A minibinder for the putative cysteine protease YraA

The target is the putative cysteine protease YraA, or possibly one domain of it: MKKVLFLTGDFTEDYETMVPFQMLEMVGYTVHTVCPDKKKGDIVKTAIHDFEGDQTYTEKPGHNFALNYSFADVNVEDYDGLVIAGGRAPEYLRLNKKVLEIVQHFFTTNKPVAAICHGIQILTAAGVVKGRKLTAYPAVGPEVTLAGGEFQSIPVDGAFVDGNLVTSPAWPAHPSFIREFLKVMGAKIQL

The starting design is a minibinder of 64 residues: MSDRYAKLYPALVTLDDGRRVLLFLPRDKDGYWDPYAAPEDSFPSDEAMQEAFRQLRELARRLN

Structure prediction before any mutation:
């Protein structure tokens, strides 16, 4: 049974947390949801970020999300894949040395990584995007370029795959984002 | 239930251990995502699973 590590934090995007988490559990993966300095059963407060038709995004309170695993108990070698949602949480999570080390492990070992929206800010901070092709929330694009990545401008509902790395701009992309991550994890998809 | 969907994204997933799951991701008319999965052992037969998948694809073609 494959295991997925899911990085979360306060004010992560509500849909980008709930939907991928639920779908990955429903296909039968073990998904461990974690946040630095939090334990199993602790709450992450999500945020709803709507952006369609606007120059940027808004923020409203989302659902409470109960963590199912303690960050202190994470052993990265036990996981087959990594998922990183967006929202505001990445602006804080990217400051955490252990978070960056977790990300670096997945790139060093070439294990599957899915990152969406502002979640790519953790990848740029970890120094793992040099020479890689990836997308993100459009406003993160300059940061990808500054970190040495090749930013891909794609439709908001698309996913971009570069070897082990699956990226998407935002939650409208969930169907393609999840499908492409499942493929990189070794599943076959019939549409 | 299906008349409350605005969009639907079905897929038949075969995991690397050979297990199959009929996965679908509806977006309802209020804009909420509501994922569903039915593993192959929840169907009375392979034919039933394939027919359900066909029906979901047809619905998705009509909605999307």
């Amino acid at each position: 049974m494959k295991k997925v590590l899911f990085l979360t934090g306060d004010f992560t995007e509500d849909y980008e947390t709930m939907v991928p988490f639920q779908m990955l559990e429903m296909v039968g993966y073990t998904v461990h949801t974690v946040c630095p300095d939090k334990k199993k059963g602790d709450i992450v407060k999500t945020a709803i970020h709507d952006f369609e038709g606007d120059q940027t995004y808004t923020e409203k309170p989302g659902h409470n999300f109960a963590l199912n695993y303690s960050f202190a108990d994470v052993n990265v070698e036990d996981y087959d894949g990594l998922v990183i949602a967006g929202g505001r949480a990445p602006e804080y999570l990217r400051l955490n040395k252990k978070v960056l080390e977790i990300v670096q492990h997945f790139f060093t070992t070439n294990k599957p990584v899915a990152a969406i929206c502002h979640g790519i800010q953790i990848l740029t901070a970890a120094g793992v995007v040099k020479g890689r092709k990836l997308t993100a929330y459009p406003a993160v694009g300059p940061e990808v370029t500054l970190a040495g990545g090749e930013f891909q401008s794609i439709p908001v509902d698309g996913a971009f795959v570069d070897g082990n790395l699956v990226t998407s701009p935002a939650w409208p992309a969930h169907p393609s984002f999840i499908r492409e991550f499942l493929k990189v994890m070794g599943a076959k998809i019939q549409l | 239930m299906s008349d409350r969907y605005a969009k639907l994204y079905p897929a038949l997933v075969t995991l690397d251990d050979g297990r199959r799951v009929l996965l679908f991701l509806p977006r309802d008319k209020d804009g909420y995502w509501d994922p569903y999965a039915a593993p192959e052992d929840s169907f009375p037969s392979d034919e039933a699973m394939q027919e359900a998948f066909r029906q979901l694809r047809e619905l998705a073609r009509r909605l999307n």

The site centers on a largely nonpolar helical surface of the target, which includes Y15, V19, M23, M26, V27, H174, P175 and L182. Beside it runs the target's C-terminal strand, K188 to Q190, ending in L191. The binder's first strand pairs with this strand through backbone hydrogen bonds, its second and third strands lie over the helices, and its own helix rests against the target's tail. All structures and binding effects described here are inferred by computation, and none has been measured. Each variant is made from the running best, initially the starting design, and compared with it.

The first variant carries the swaps L12->N, L15->K and P35->A. Binder L12 pairs its backbone with target Q190 and packs against it, L15 touches target Y29, and P35 lies on target Q22 and M23. The calculation strongly disfavors the combination and finds no reliable pose. Putting polar groups in place of two interface leucines may be costly, but the swaps cannot be judged separately.

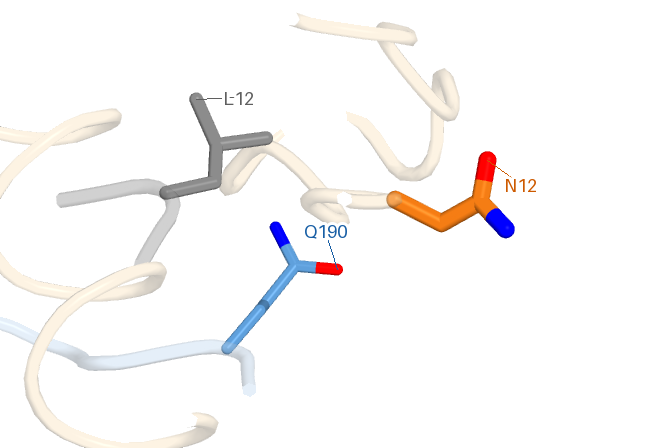
The L12->N swap near target Q190, with the variant laid onto the earlier design's pose, the old side chain in gray, the new one in orange and target residues in blue. These views use one predicted model apiece and draw its polar contacts as dashes; only those that persist from model to model count as bonds in the text.

Y32->F, A37->D and R57->Y come next. Binder Y32 grazes target Y15, A37 sits against target M26, and R57 leans on target L191. The predicted effect is strongly negative, and the binder's placement becomes uncertain. One plausible cause is the aspartate, whose charge would be poorly solvated beside a methionine.

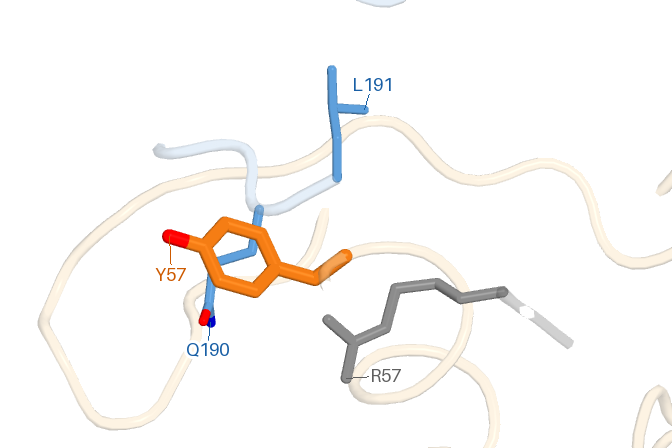
R57->Y beside target Q190 and L191, with the variant superposed on the earlier design's pose.

Another variant joins Y9->H to Q55->E. The ring of binder Y9 rests on target P175, while Q55, in the binder's helix, has no lasting contact. This pair scores far below the running best and yields no trustworthy pose. Aromatic rings stack well on proline, and the smaller, more polar histidine may do so less well, though the added charge at 55 could also matter.

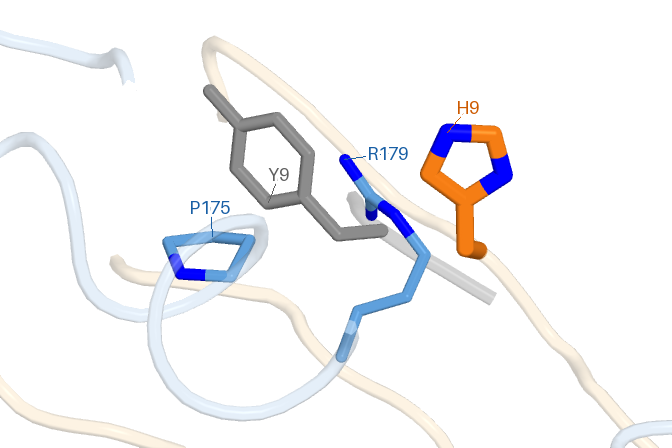
Y9->H with target P175 and R179.

The swaps L8->I, L23->M and P26->A are made together. Of the old binder residues, only L23 has steady contacts, with target M23 and V27. The calculation favors this variant, and it becomes the running best. The new methionine touches the same partners, I8 and A26 have no steady contact, and binder W33 trades target V19 for W171. A flexible methionine may fit the nonpolar surface more easily, or removing proline may relax the binder's second strand, but no swap can be credited alone.

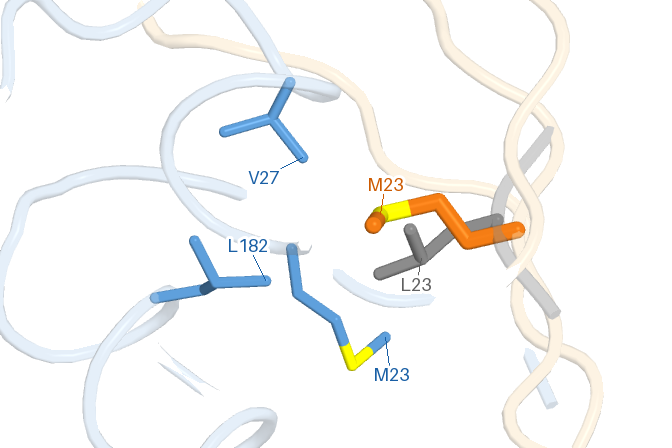
L23->M among target M23, V27 and L182.

L12->Q is tried by itself, at the binder residue that both hydrogen-bonds to and packs against target Q190. It is predicted to destabilize the complex severely. The pose shifts, Q12 has no steady target contact, and binder W33 leaves target W171. Although glutamine has the same backbone groups, the leucine side chain appears to help hold the paired strands in place.

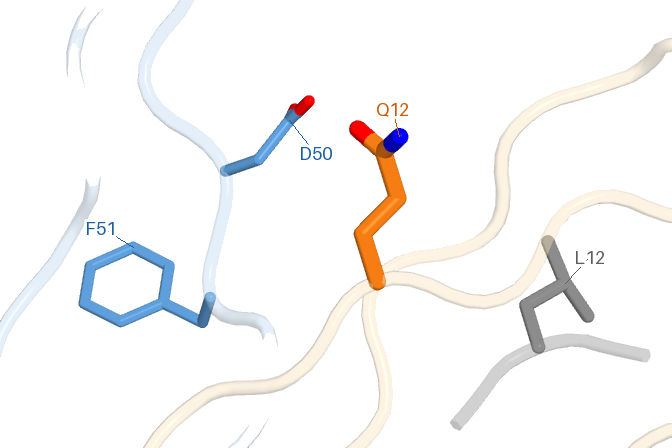
L12->Q with target D50 and F51, the old binder laid onto the new pose.

P10->I is then combined with L12->M. Binder P10 only brushes target L191, and L12 is the partner of target Q190. The variant is heavily disfavored by the calculation. M12 keeps the backbone hydrogen bond but loses the packing, I10 still just brushes L191, and binder R57 gains a hydrogen bond to that residue's backbone. Nonpolar character alone may be insufficient at 12, with leucine's branched shape also counting, although the loss of proline could contribute.

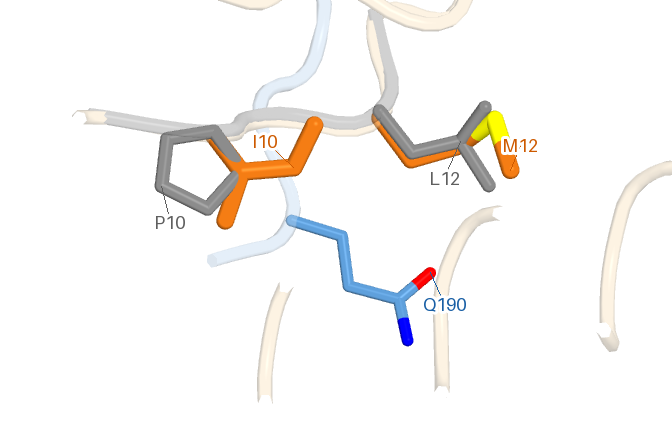
L12->M and P10->I, with target Q190.

L25->G removes a binder side chain that reaches target V19, M23, H174 and P175. The swap is predicted to be very harmful. Glycine makes no steady contact, binder R27 loses a salt bridge with target E52, and W33 stops packing on target Y15 and W171. New contacts from binder Y32 to target Y15 and D50, and a backbone hydrogen bond from W33 to Y15, do not compensate. Besides leaving a gap, glycine probably loosens the strand, which would explain why the changes spread.

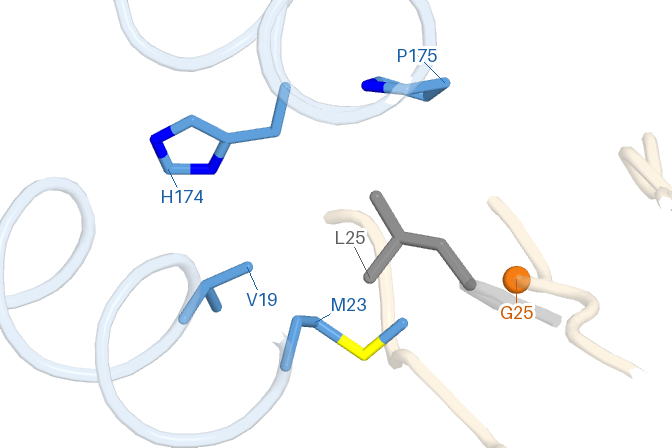
L25->G facing target V19, M23, H174 and P175.

L15->M alters a binder residue that, in the running best, lies against target V27 and Y29. The predicted effect is positive, and the swap is carried forward. M15 keeps both partners, and binder R19 gains a hydrogen bond to the backbone of target V27. The longer, unbranched side chain may let this edge of the binder settle into a position that allows the bond.

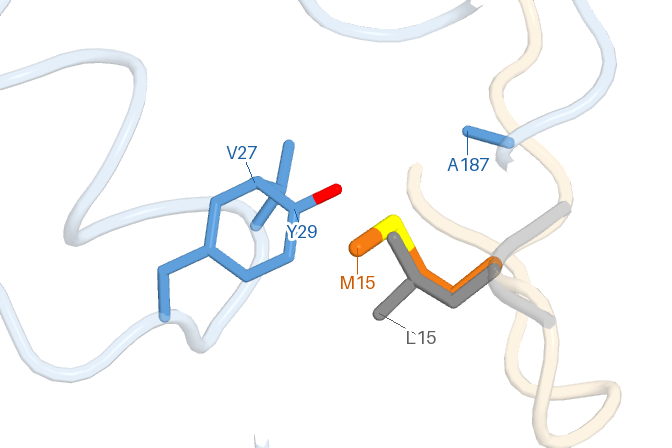
L15->M beside target V27, Y29 and A187.

The next variant pairs L25->F with D34->S. Binder L25 covers target V19, M23, H174 and P175, whereas D34 has no regular partner on the target. The pair is predicted to stabilize the complex, and both swaps enter the running best. F25 retains leucine's contacts and extends to target I178. Around it, binder M23 exchanges target V27 for L182, P35 moves from target M23 to V19, and W33 gains a backbone hydrogen bond to target Y15. The larger ring plausibly fills the space between the helices more fully, but S34, despite making no steady contact, may share the credit.

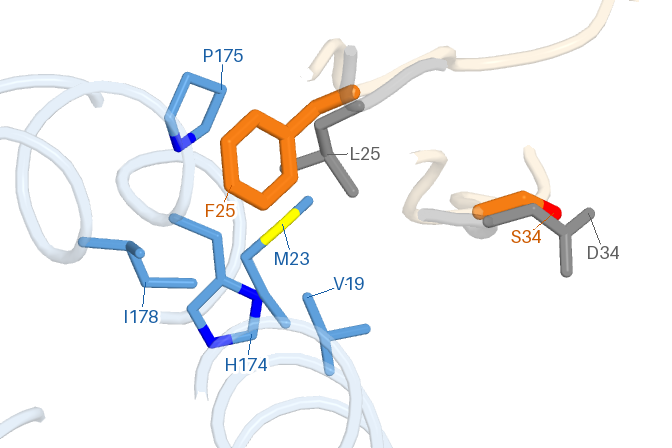
L25->F and D34->S, with target V19, M23, H174, P175 and I178.

M15->L and Y32->L follow. Binder M15 contacts target V27 and Y29, and Y32 lightly touches target Y15. In the calculation this variant falls far below the running best. Each leucine keeps its predecessor's partners and binder P35 regains target M23, but the hydrogen bond from binder R19 to target V27 disappears. That bond arrived with methionine and leaves with it, supporting a preference for methionine at 15, though the swap at 32 may add to the loss.

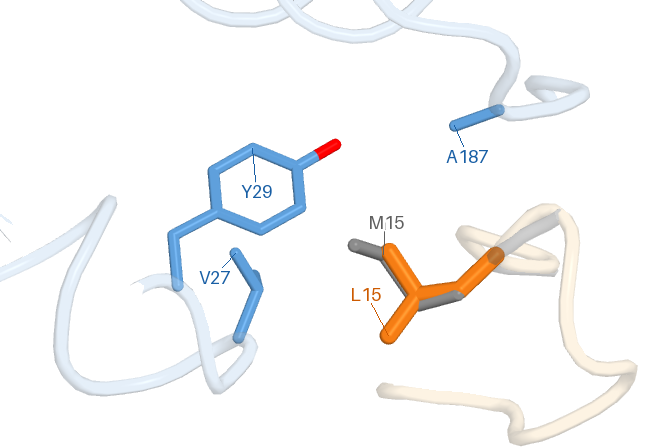
M15->L beside target V27, Y29 and A187.

L12->T, P35->V and F53->N touch separate parts of the binder. L12 pairs with target Q190, P35 rests on target V19, and F53 covers target Q190 and L191. The predicted effect is sharply negative, with no dependable pose. Shrinking both L12 and F53 to polar residues probably strips nonpolar cover from the target's tail; the role of the valine is unresolved.

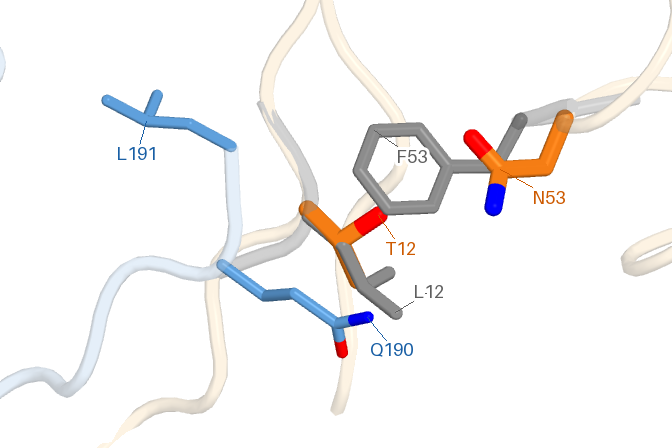
L12->T and F53->N near target Q190 and L191.

A further variant combines M23->E, R27->E and A37->M. Binder M23 nestles against target M23 and L182, R27 forms a salt bridge with target E52, and A37 touches target M26. The calculation disfavors it by a wide margin. E23 gives up its packing for a salt bridge with target R179, E27 has no steady contact, and M37 spreads over target M23, M26 and V27. Binder Y9 leaves target P175 for a backbone hydrogen bond with R179, F25 loses target V19, and P35 picks up target M23. The new contacts seem not to repay the cost of bringing a charge to a nonpolar patch and turning attraction to E52 into repulsion.

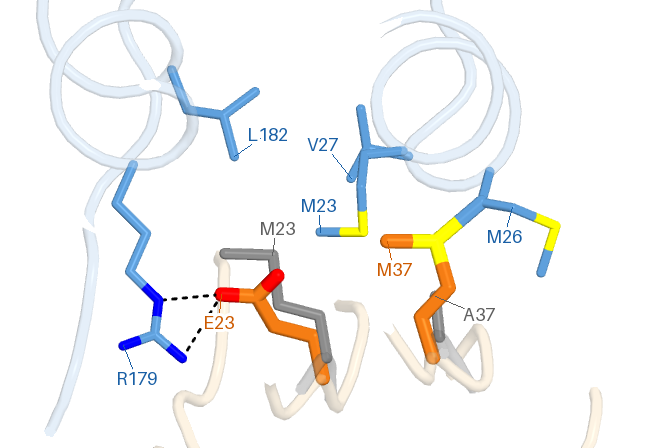
A37->M and M23->E, with target M23, M26, V27, R179 and L182.

F24->M and F25->N replace neighboring aromatic residues of the binder. F24 scarcely meets target M23, while F25 spans target V19, M23, H174, P175 and I178. The pair is predicted to be roughly harmless, and the running best stays unchanged. N25 touches only target P175 and M24 has no steady contact, while binder A11 gains target R179 and P35 gains target M23. These contacts do not readily explain why so much lost packing is tolerated. A large ring at 25 is evidently dispensable here, so the earlier result with glycine may owe much to backbone flexibility.

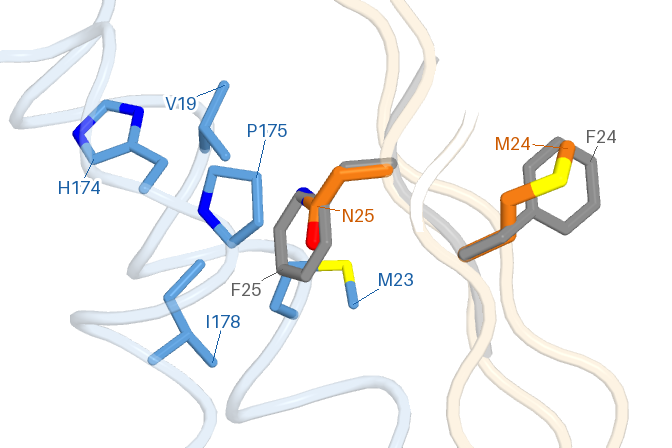
F25->N and F24->M, with target V19, M23, H174, P175 and I178.

T14->K is tested with D16->W. Binder T14 pairs its backbone with target K188, and D16 forms a salt bridge with target K2. The swaps are predicted to be highly harmful, and no convincing pose emerges. Adding a lysine and removing an aspartate beside these target lysines probably spoils the charge match, and tryptophan's bulk may also be hard to accommodate.

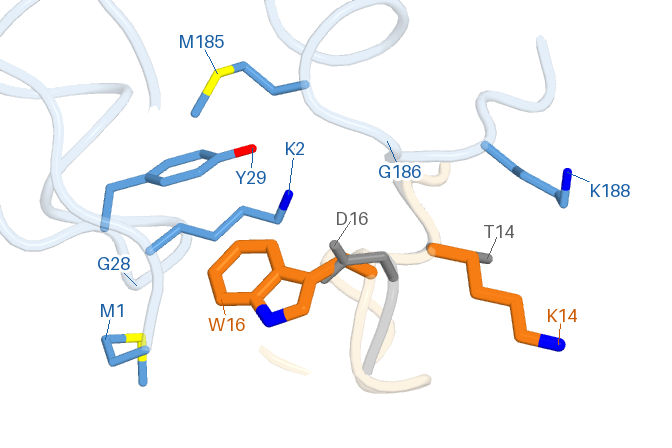
D16->W and T14->K, with nearby target residues including K2, Y29 and K188.

L12->N and T14->W change the binder residues that pair with target Q190 and K188, respectively. The computed complex scores far below the running best. Both backbone pairings survive and W14 lies across K188 and Q190, but N12 no longer packs on Q190, and binder V13 loses target L182. Intact strand pairing thus seems insufficient when the side chains along it fit differently.

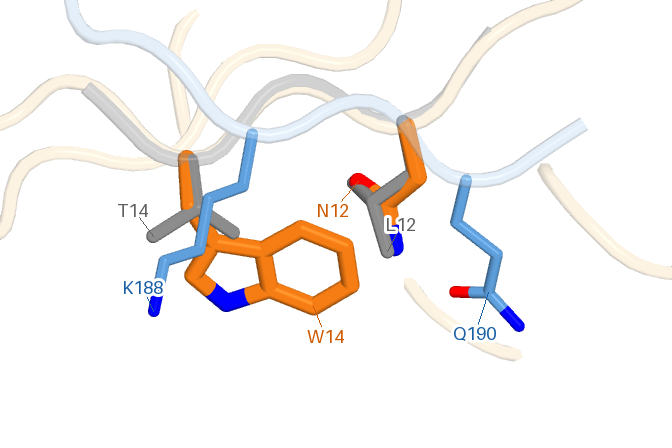
L12->N and T14->W opposite target K188 and Q190.

V13->Q and M15->V also fall in the binder's first strand. V13 sits against target L182 and I189, and M15 against target V27 and Y29. The pair is predicted to destabilize the complex greatly and leaves the pose undetermined. Glutamine would put an amide between aliphatic side chains, and valine may be too short to stand in for methionine; either could be responsible.

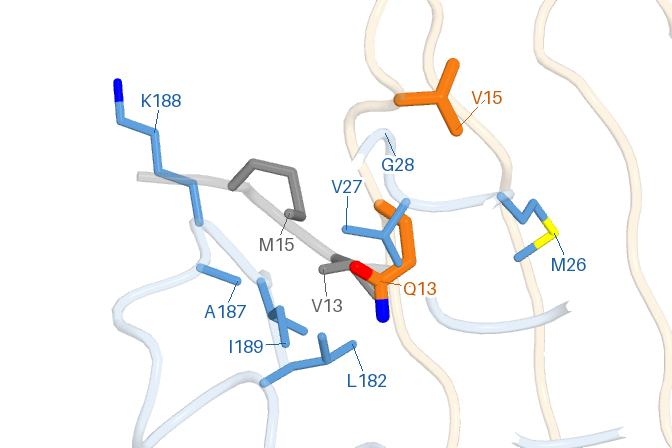
V13->Q and M15->V, with target residues including V27, L182 and I189.

The overall best design carries L8->I, L15->M, L23->M, L25->F, P26->A and D34->S. It scores far above the starting design in the calculation, and its interface is predicted with confidence.

Its sequence is: MSDRYAKIYPALVTMDDGRRVLMFFARDKDGYWSPYAAPEDSFPSDEAMQEAFRQLRELARRLN

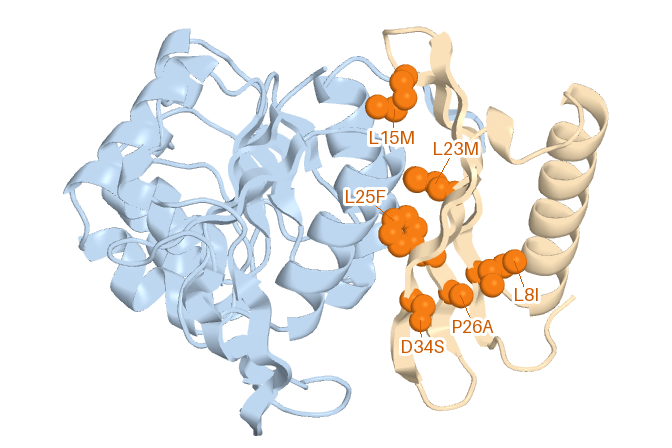
The final complex, with the target in pale blue, the binder in pale orange and side chains that differ from the start as orange spheres.

For this target, the predictions favor a binder strand that pairs with target K188 and Q190 through positions 14 and 12, backed by well-fitted nonpolar side chains. Leucine is preferred at binder position 12, where every replacement tried belongs to a strongly disfavored variant, although only glutamine is tested alone. Methionine at 15, against target V27 and Y29, is the one gain traced to a single swap. Valine at 13, facing target L182 and I189, is worth keeping on less direct evidence.

Over the target's helices, the favored design places methionine at binder position 23, phenylalanine at 25, and aromatic rings at 9 and 33 against target P175, while binder F53 covers the target's tail. Position 25 tolerates asparagine in one combination, but glycine there is predicted to be very harmful. At the rim, binder D16 and R27 complement target K2 and E52. The predictions, many from combined swaps, argue against removing or reversing these charges, against polar residues at binder positions 12, 13 and 15, and against acidic residues at 23 and 37.